# A minibinder for a Solanaceae cystatin domain-containing protein

Target, a cystatin domain-containing protein from Solanaceae: MVFSDEVNDTSSPIRPTYSQYDSDEDFCPYYPQKMDKAVWEKYYQQVKESEGFDITDYPGQCAMTTVYPMPFYLNDPKNVDMMTDYAGKALRQYNDEKGTNYKVNDILKVNGGGCRDFIFYITFSVKTRDDKDDIFQAKVVKDLRYRLQFPLVRPKVKAFIG

Starting design, a 76-residue minibinder: SRSFIKNAIDKLKSLIKKNPDFEKPFKKLLKKVKKLAKNESLSDKEVRKKLKKLLLKFFEKNGVSPDFINYVMPGQ

Folding the sequences together gives this model.
């Protein structure tokens, strides 16, 4: 079995397409590849601690990951427009609850997640009356009927101490 | 030459994980993708377009958000 070889070289295009088995229909690509526990636990800890908003060590081949970076997503202006709209709706919920009047400025980062419904983890800047560029985070759940829910909308804590 | 197909399928595998609801639909999709990948009369651009349509149809039939296309086929 050669399942363990692929962890060391993430630049290769494909981990085991399992041509070594007699029947490709019996290969189950859903089982996790053998992975260093430290790598998987570091990823899981990042997701748990940031609640999905900050991922620096994405393992890529772990089928158990439910949150992933989308580094090219904001290259499409239509995606920026959609994220601005979603962040604005989420921010309106925050403003109504807290009595503030923040406005969306820039979309900074978007992670993706979910199983069937899609979850956007949006990091964005806002404009305030106090001339500070605060950073906000919004979790936006989009169901199969395109209805939006905003289970989390909050300022991001500016802490270097993790 | 057509590594984007294999990359898309690997990302779809990670998305659907061990969920048995996807096993039969995924095998059916793979057969269509293999036929598409072997079609030498199509340009890579045409293959990308047809692959995207196959994936979006798979998402629709299996109750998966079309927004997952941005994970499976980034840069589209």
């Amino acid at each position: 079995m050669v399942f363990s070889d692929e962890v060391n070289d993430t630049s290769s295009p494909i981990r085991p397409t399992y041509s070594q088995y007699d029947s490709d229909e019996d290969f189950c690509p859903y089982y996790p590849q053998k992975m260093d526990k430290a790598v998987w636990e570091k990823y899981y800890q990042q997701v748990k601690e940031s609640e999905g908003f900050d991922i620096t060590d994405y393992p890529g081949q772990c089928a158990m990951t439910t949150v992933y970076p989308m580094p090219f997503y904001l290259n499409d202006p239509k995606n920026v427009d959609m994220m601005t709209d979603y962040a604005g709706k989420a921010l309106r919920q925050y403003n109504d609850e807290k009595g503030t009047n923040y406005k969306v400025n820039d979309i900074l980062k978007v992670n993706g997640g979910g199983c069937r419904d899609f979850i956007f983890y949006i990091t964005f800047s806002v404009k305030t009356r106090d001339d500070k560029d605060d950073i906000f985070q919004a979790k936006v759940v989009k169901d199969l009927r395109y209805r939006l829910q905003f289970p989390l909308v909050r300022p991001k804590v500016k802490a270097f101490i993790g | 030459s057509r590594s984007f197909i294999k990359n898309a399928i690997d990302k779809l595998k990670s998305l659907i994980k061990k969920n048995p609801d996807f096993e039969k639909p995924f095998k059916k999709l793979l057969k269509k993708v293999k036929k598409l990948a072997k079609n030498e009369s199509l340009s890579d651009k045409e293959v990308r377009k047809k692959l995207k349509k196959l994936l979006l149809k798979f998402f629709e039939k299996n109750g998966v958000s079309p927004d997952f296309i941005n994970y499976v086929m980034p840069g589209q």

The site included a target loop carrying Cys115 and Arg116, and strands presenting Tyr68, Phe118, Phe120 and Lys142. The binder met the loop with several segments and laid its fourth helix against the strands. All structures and binding effects described here were computed, not measured. Each mutant was made from the running best and compared with it.

## Helix 2 and helix 4

The first replacement was Phe22Leu, in helix 2 of the binder, where phenylalanine had rested against the target's Arg116. In the computational screen, it was predicted to strengthen binding, and the mutant became the running best. Leucine kept the contact, while the pose shifted and the binder's Asn62 lost its backbone hydrogen bond to Arg116. A smaller nonpolar side chain may have fitted more comfortably beside the arginine.

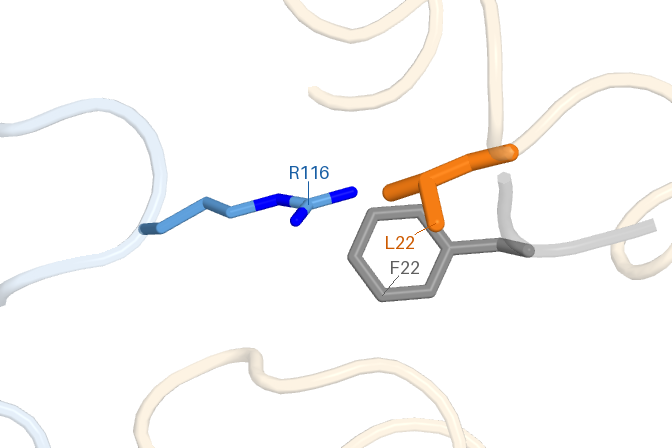
Phe22Leu beside Arg116, with the old side chain gray, the new one orange and the target residue blue. Throughout, dashed lines are the polar contacts of just the one model drawn; the text goes by what most predictions agree on, which may be fewer bonds.

Ser65Asp and Tyr71Asn came together. Ser65, in a loop, had shared a backbone hydrogen bond with the target's Arg116; Tyr71, in helix 4, had hydrogen-bonded to target Tyr58 and packed against target Tyr68. Carrying both replacements, the binder was predicted to bind far worse, and no reliable pose emerged. Asparagine probably lacked tyrosine's reach, although this pair could not separate the two effects.

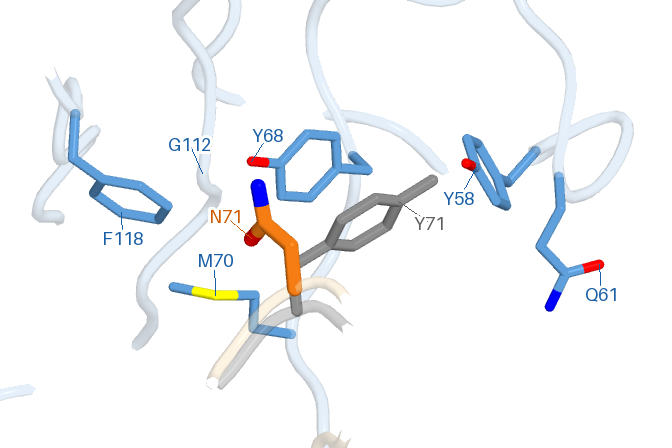
Tyr71Asn overlaid on the earlier pose, near target Tyr58 and Tyr68.

The next mutant combined Lys38Leu, at a helix 2 position without a steady target contact, with Tyr71Arg, which replaced the partner of those same two target tyrosines. It was predicted to associate far less readily and could not be placed with confidence. Arginine is long and can donate hydrogen bonds, but a flexible, charged chain may have been a poor substitute for the ring.

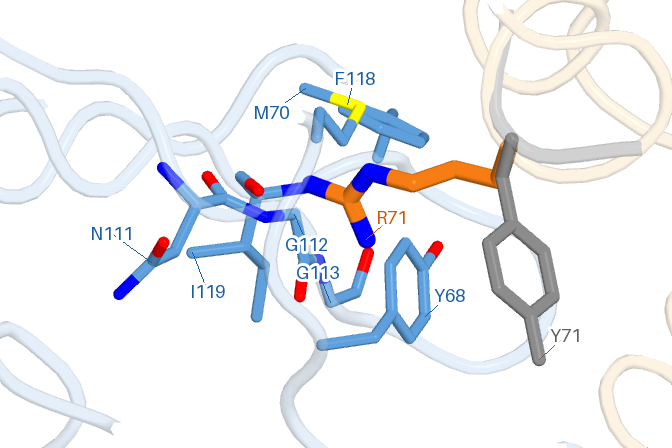
Tyr71Arg overlaid on the earlier pose, near target Tyr68, Met70 and Phe118.

Asp67Phe replaced a helix 4 residue that had lain against the target's Phe118 and Phe120 and formed a salt bridge with its Lys142. The replacement was predicted to weaken binding greatly, leaving no dependable pose. Despite the aromatic neighbours, the likely difficulty was that phenylalanine offered the lysine no polar partner.

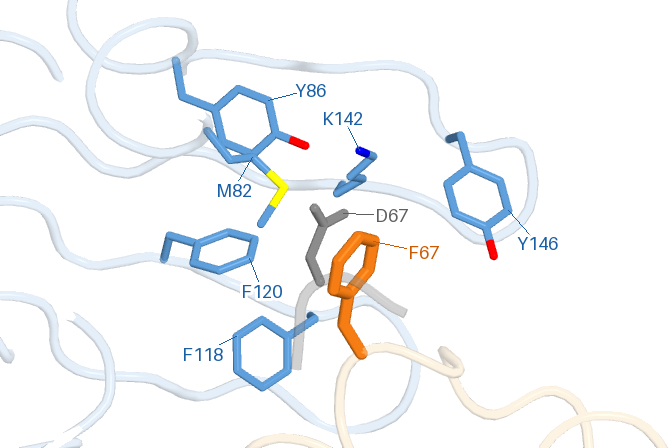
Asp67Phe among target Phe118, Phe120 and Lys142.

## Along helix 1

Lys13Leu and Lys34Ile replaced two lysines: Lys13 in helix 1 had grazed the target's Phe27 and Cys28, and Lys34 in helix 2 had made no lasting contact. With these replacements, the binder was expected to bind like the running best, which was retained. The pose shifted, but neither new side chain engaged the target steadily, suggesting that these positions contributed little.

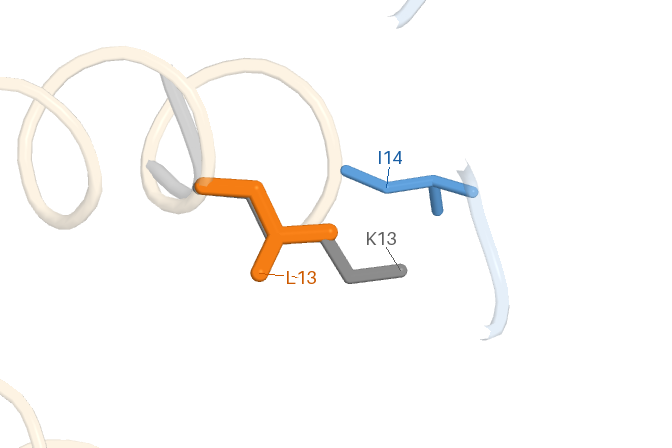
Lys13Leu near target Ile14, with the old binder overlaid on the new pose.

Ser14Leu was paired with Lys31Trp. Ser14, in helix 1, had touched the target's Ala63, whereas Lys31, in helix 2, had no regular partner. This mutant was predicted to associate less readily. Leu14 met target Met64 in a shifted pose, and Trp31 found no steady contact. The binder's Asn62 and Gly63 gained backbone hydrogen bonds to target Arg116, and its Asn70 reached target Met70. These added contacts did not explain the decline.

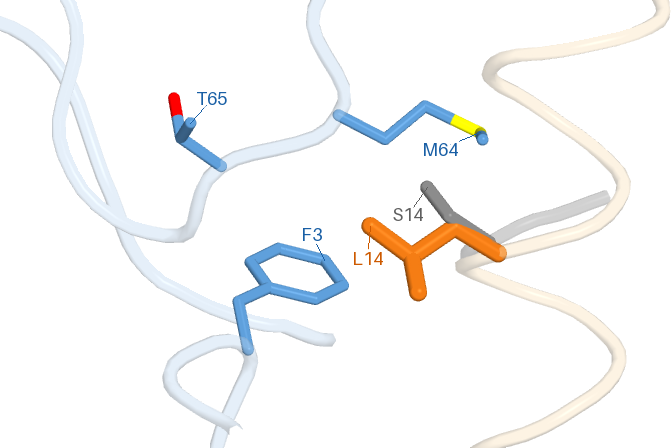
Ser14Leu near target Met64 and Thr65, with the old binder overlaid on the new pose.

Ser14Lys again changed the neighbour of target Ala63, this time alongside Lys34Arg, away from the interface. In the screen, the pair was predicted to weaken binding sharply, and the pose was uncertain. Because Lys34Arg preserved charge, suspicion fell on the long, charged side chain at position 14, though neither replacement was tested alone.

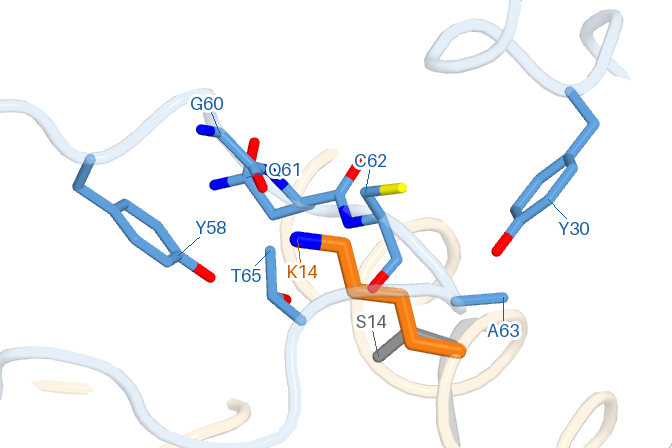
Ser14Lys overlaid on the earlier pose, near target Gln61, Cys62 and Ala63.

Lys6Ile, at a helix 1 position touching target Val7, was combined with Tyr71Asn, at the contact with target Tyr58 and Tyr68. Carrying both, the binder was predicted to bind much worse, with no trustworthy pose. Tyr71Asn was the likelier cause, since it had now accompanied a large decline with different partners.

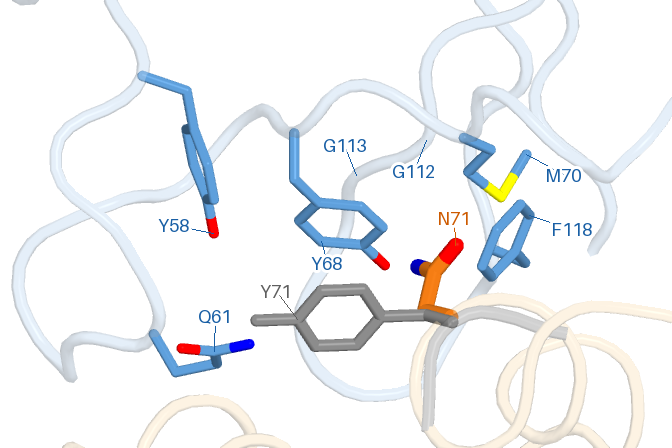
Tyr71Asn overlaid on the earlier pose, among target Tyr58, Tyr68 and Phe118.

## Helix 4 and the loop before it

Ser1Thr and Phe68Tyr were made together. Ser1 had only brushed the target's Glu6, while Phe68, in helix 4, had nestled against its Gly114, Cys115, Arg116 and Phe118. The mutant was predicted to associate about as readily as the running best and was not kept. In a shifted pose, Thr1 had no steady contact and the new tyrosine packed only against target Cys115. The binder's Asn62 regained its backbone hydrogen bond to target Arg116, perhaps offsetting the lost packing.

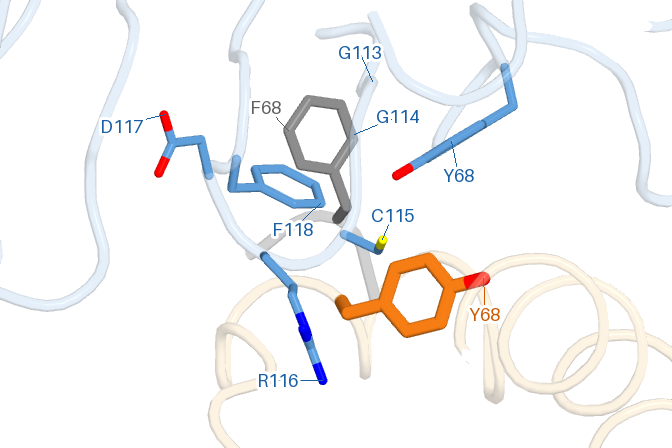
Phe68Tyr beside target Gly114, Cys115, Arg116 and Phe118.

Asn70Tyr enlarged a helix 4 residue that had leaned on the target's Tyr73. The replacement was predicted to weaken binding severely, and no convincing pose was found. There may have been too little room for a ring where the compact amide had fitted.

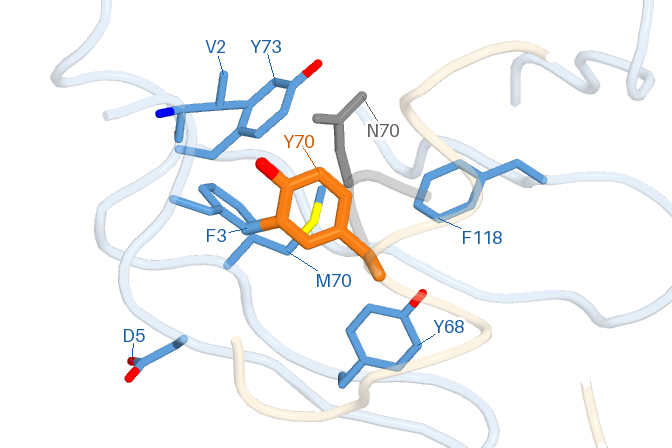
Asn70Tyr near target Tyr68, Met70 and Tyr73.

Asp67Glu lengthened, by one methylene group, the acid that had paired with target Lys142 beside Phe118 and Phe120. With glutamate there, the binder was expected to bind worse. The salt bridge and both aromatic contacts survived, but the pose moved and the binder's Asn70 lost contact with target Tyr73. Preserving charge was apparently insufficient, perhaps because the extra length displaced helix 4.

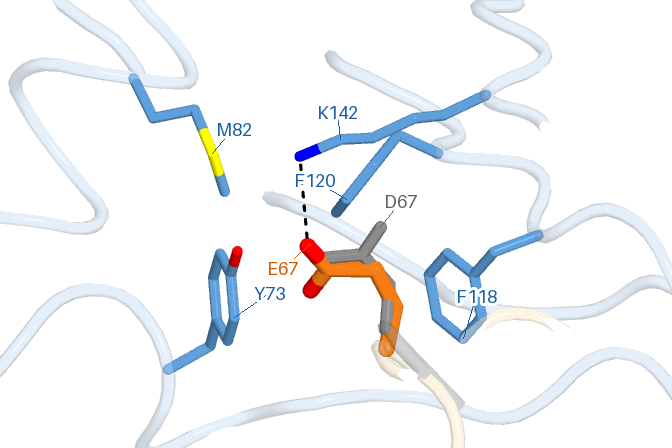
Asp67Glu with target Tyr73, Phe118, Phe120 and Lys142.

Asn19Trp and Ser65Tyr altered two binder loops. Asn19 had hydrogen-bonded to the backbone of target Cys115 and had both bonded to and packed against target Arg116; Ser65 had paired with the backbone of that arginine. The mutant was predicted to associate far less readily and had no well-defined pose. Either bulky ring could have crowded the target loop, and losing the asparagine's hydrogen bonds may have added to the cost.

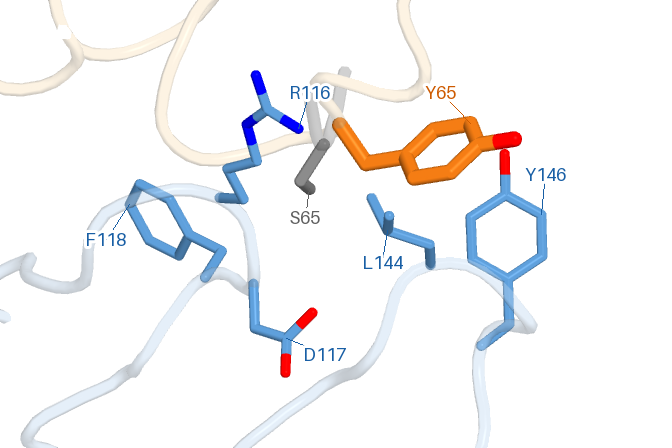
Ser65Tyr overlaid on the earlier pose, near target Arg116, Phe118 and Tyr146.

Tyr71Asn was then made alone, removing the ring that had engaged target Tyr58 and Tyr68. In the screen, it was predicted to weaken binding greatly, again without a reliable pose. This replacement was therefore enough to account for the results of both earlier pairs containing it. Tyrosine probably mattered because it supplied a broad packing surface and a far-reaching hydroxyl together.

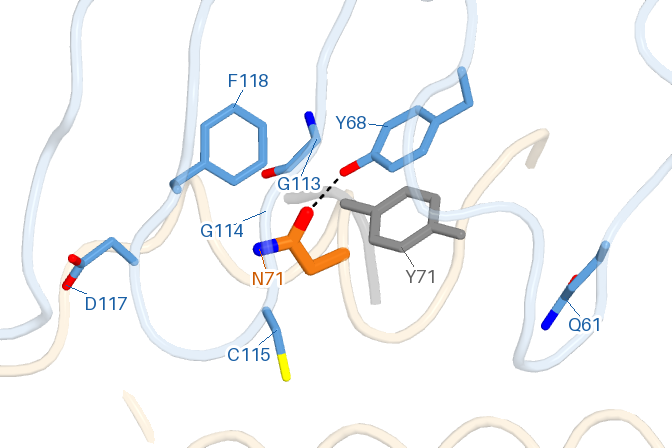
Tyr71Asn near target Gln61, Tyr68 and Phe118.

Ser14Phe and Asp67Tyr introduced rings where serine had touched target Ala63 and aspartate had paired with target Lys142. Carrying both, the binder was predicted to bind like the running best, which stayed in place. In a shifted pose, Phe14 lay against the target's Tyr18, Met64, Thr65 and Thr66, while Tyr67 met its Met82, Phe118 and Phe120 and hydrogen-bonded to Lys142. The binder's Lys11, Lys17 and Asn62 also gained contacts with target Gln61, Tyr18 and Arg116, respectively. Unlike phenylalanine at position 67, tyrosine gave Lys142 a polar partner, which may explain the tolerance, although Phe14 could instead have compensated for a loss.

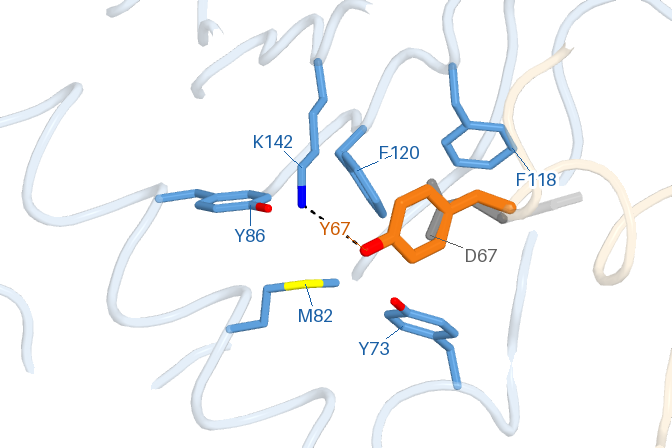
Asp67Tyr among target Met82, Phe118, Phe120 and Lys142.

## The target's loops and neighbouring tyrosines

Ser1Arg accompanied Asp21Gln. Ser1 had made only glancing contact with target Glu6, whereas Asp21, in helix 2, had formed a salt bridge with target Arg116. This mutant was predicted to associate much less readily, and its placement was uncertain. Loss of the salt bridge was a plausible cause, although an effect of the new arginine could not be excluded.

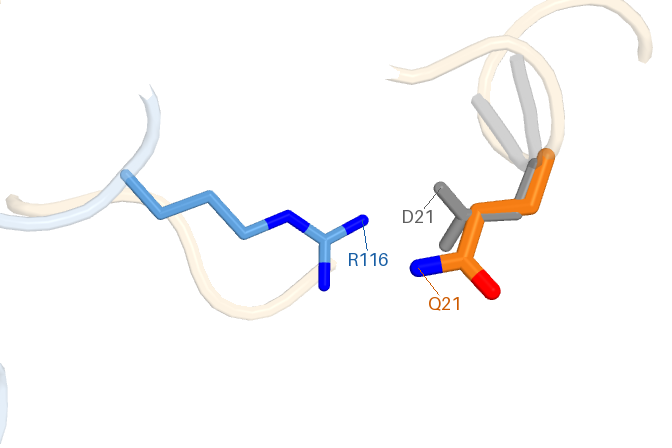
Asp21Gln overlaid on the earlier pose, beside target Arg116.

Lys11Thr and Leu22Tyr changed a helix 1 residue that had skimmed target Gln61 and the leucine resting on target Arg116. Together they were predicted to weaken binding greatly, and no credible pose resulted. A poor fit for a ring at position 22 would agree with the result for Phe22Leu, but Lys11Thr may also have contributed.

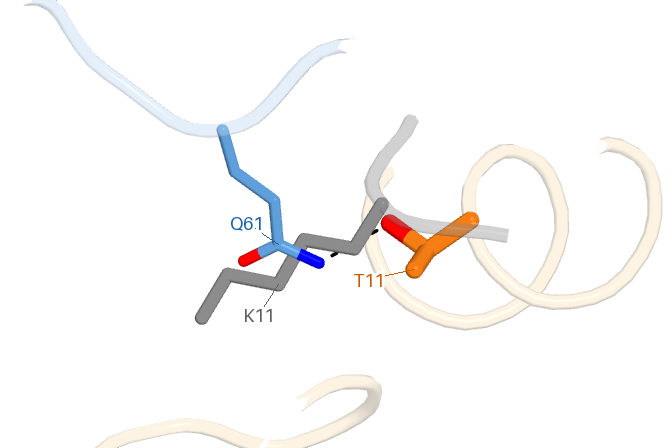
Lys11Thr beside target Gln61.

Phe68Met substituted a flexible chain for the ring lying against target Gly114, Cys115, Arg116 and Phe118. With methionine, the binder was expected to bind like the running best, and the replacement was not adopted. Met68 retained the Cys115 and Phe118 contacts. As the pose shifted, the binder's Ser65 moved its backbone hydrogen bond from target Arg116 to Cys115 and touched Phe118, while binder Asn62 gained a backbone hydrogen bond to Arg116. Nonpolar bulk seemed sufficient here, even without a ring.

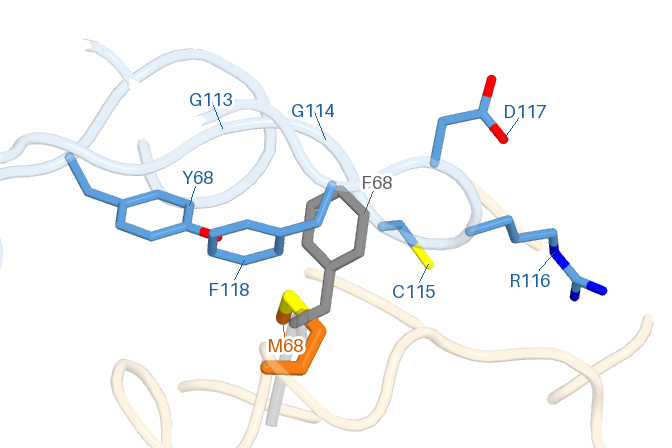
Phe68Met beside target Cys115, Arg116 and Phe118.

Asp10Asn and Leu15Ala both lay in helix 1, where Asp10 had lightly touched target Tyr30 and Gln61, and Leu15 had pressed against target Cys115. The mutant was predicted to associate far more readily and became the running best. Asn10 merely grazed target Tyr31 and Gln61, and Ala15 scarcely reached Cys115.

Elsewhere in the shifted pose, the binder's Asn62 and Gly63 gained backbone hydrogen bonds to target Arg116, and its Val64 settled against Cys115, while its Ser65 and Phe68 gave up their Arg116 contacts. Shortening residue 15 may have let the target loop seat better, or removing the charge at residue 10 may have helped; neither was tested separately.

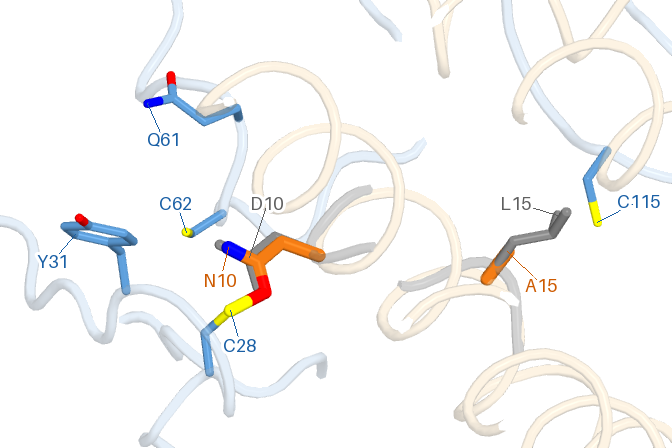
Asp10Asn and Leu15Ala near target Tyr31, Gln61 and Cys115, with the old binder overlaid on the new pose.

Tyr71Met was made on this new background, in which Tyr71 had packed against target Tyr58 and Tyr68 and hydrogen-bonded to the former. In the screen, it was predicted to weaken binding greatly and was not kept. The binder adopted a different pose, with Met71 against the target's Tyr68, Gly112, Gly113 and Phe118 but no longer its Tyr58. Nonpolar packing alone apparently could not replace the ring and its hydroxyl.

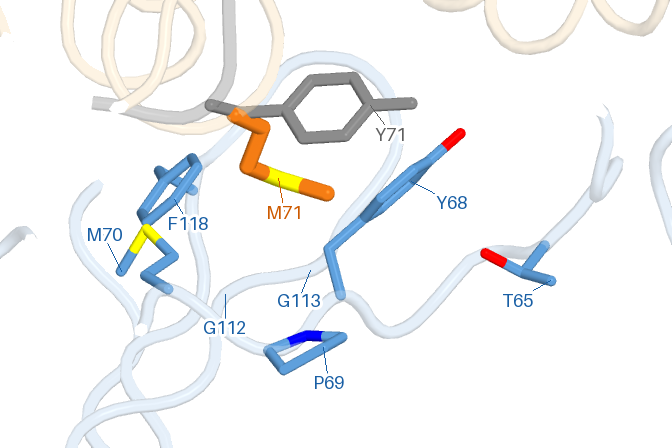
Tyr71Met among target Tyr68, Gly112, Gly113 and Phe118.

## The interface as a whole

The overall best design carried Asp10Asn, Leu15Ala and Phe22Leu and was predicted, with a confidently modelled interface, to bind far better than the start.

Final sequence: SRSFIKNAINKLKSAIKKNPDLEKPFKKLLKKVKKLAKNESLSDKEVRKKLKKLLLKFFEKNGVSPDFINYVMPGQ

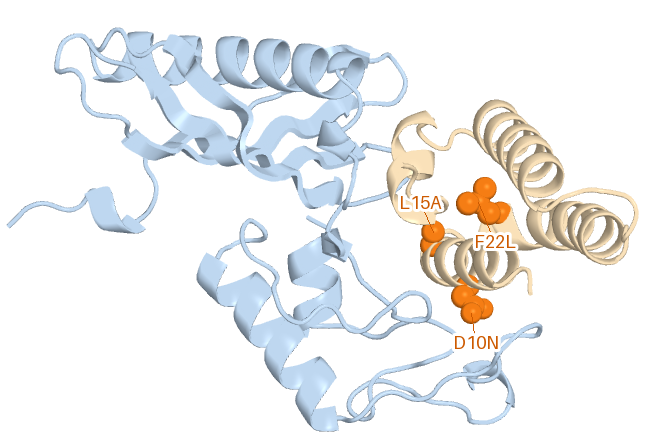
The final complex, with the target pale blue, the binder pale orange and side chains differing from the start as orange spheres.

On the binder's helix 4, the predictions favoured tyrosine at position 71, against target Tyr58 and Tyr68; compact asparagine at 70, beside target Tyr73; and a sizeable, largely nonpolar residue at 68. Position 67 appeared to need a polar partner for target Lys142: aspartate did better than glutamate, and tyrosine was tolerated in the company of Phe14.

Around the target's Cys115 and Arg116, they favoured an acid at binder position 21, leucine at 22 and backbone hydrogen bonds from residues 62, 63 and 65, together with the Asn10 and Ala15 pair. They argued against replacing Tyr71 and against phenylalanine at 67 or tyrosine at 70. On the less certain evidence of paired replacements, they also discouraged bulky rings in the loops at 19 and 65, and lysine or leucine at 14.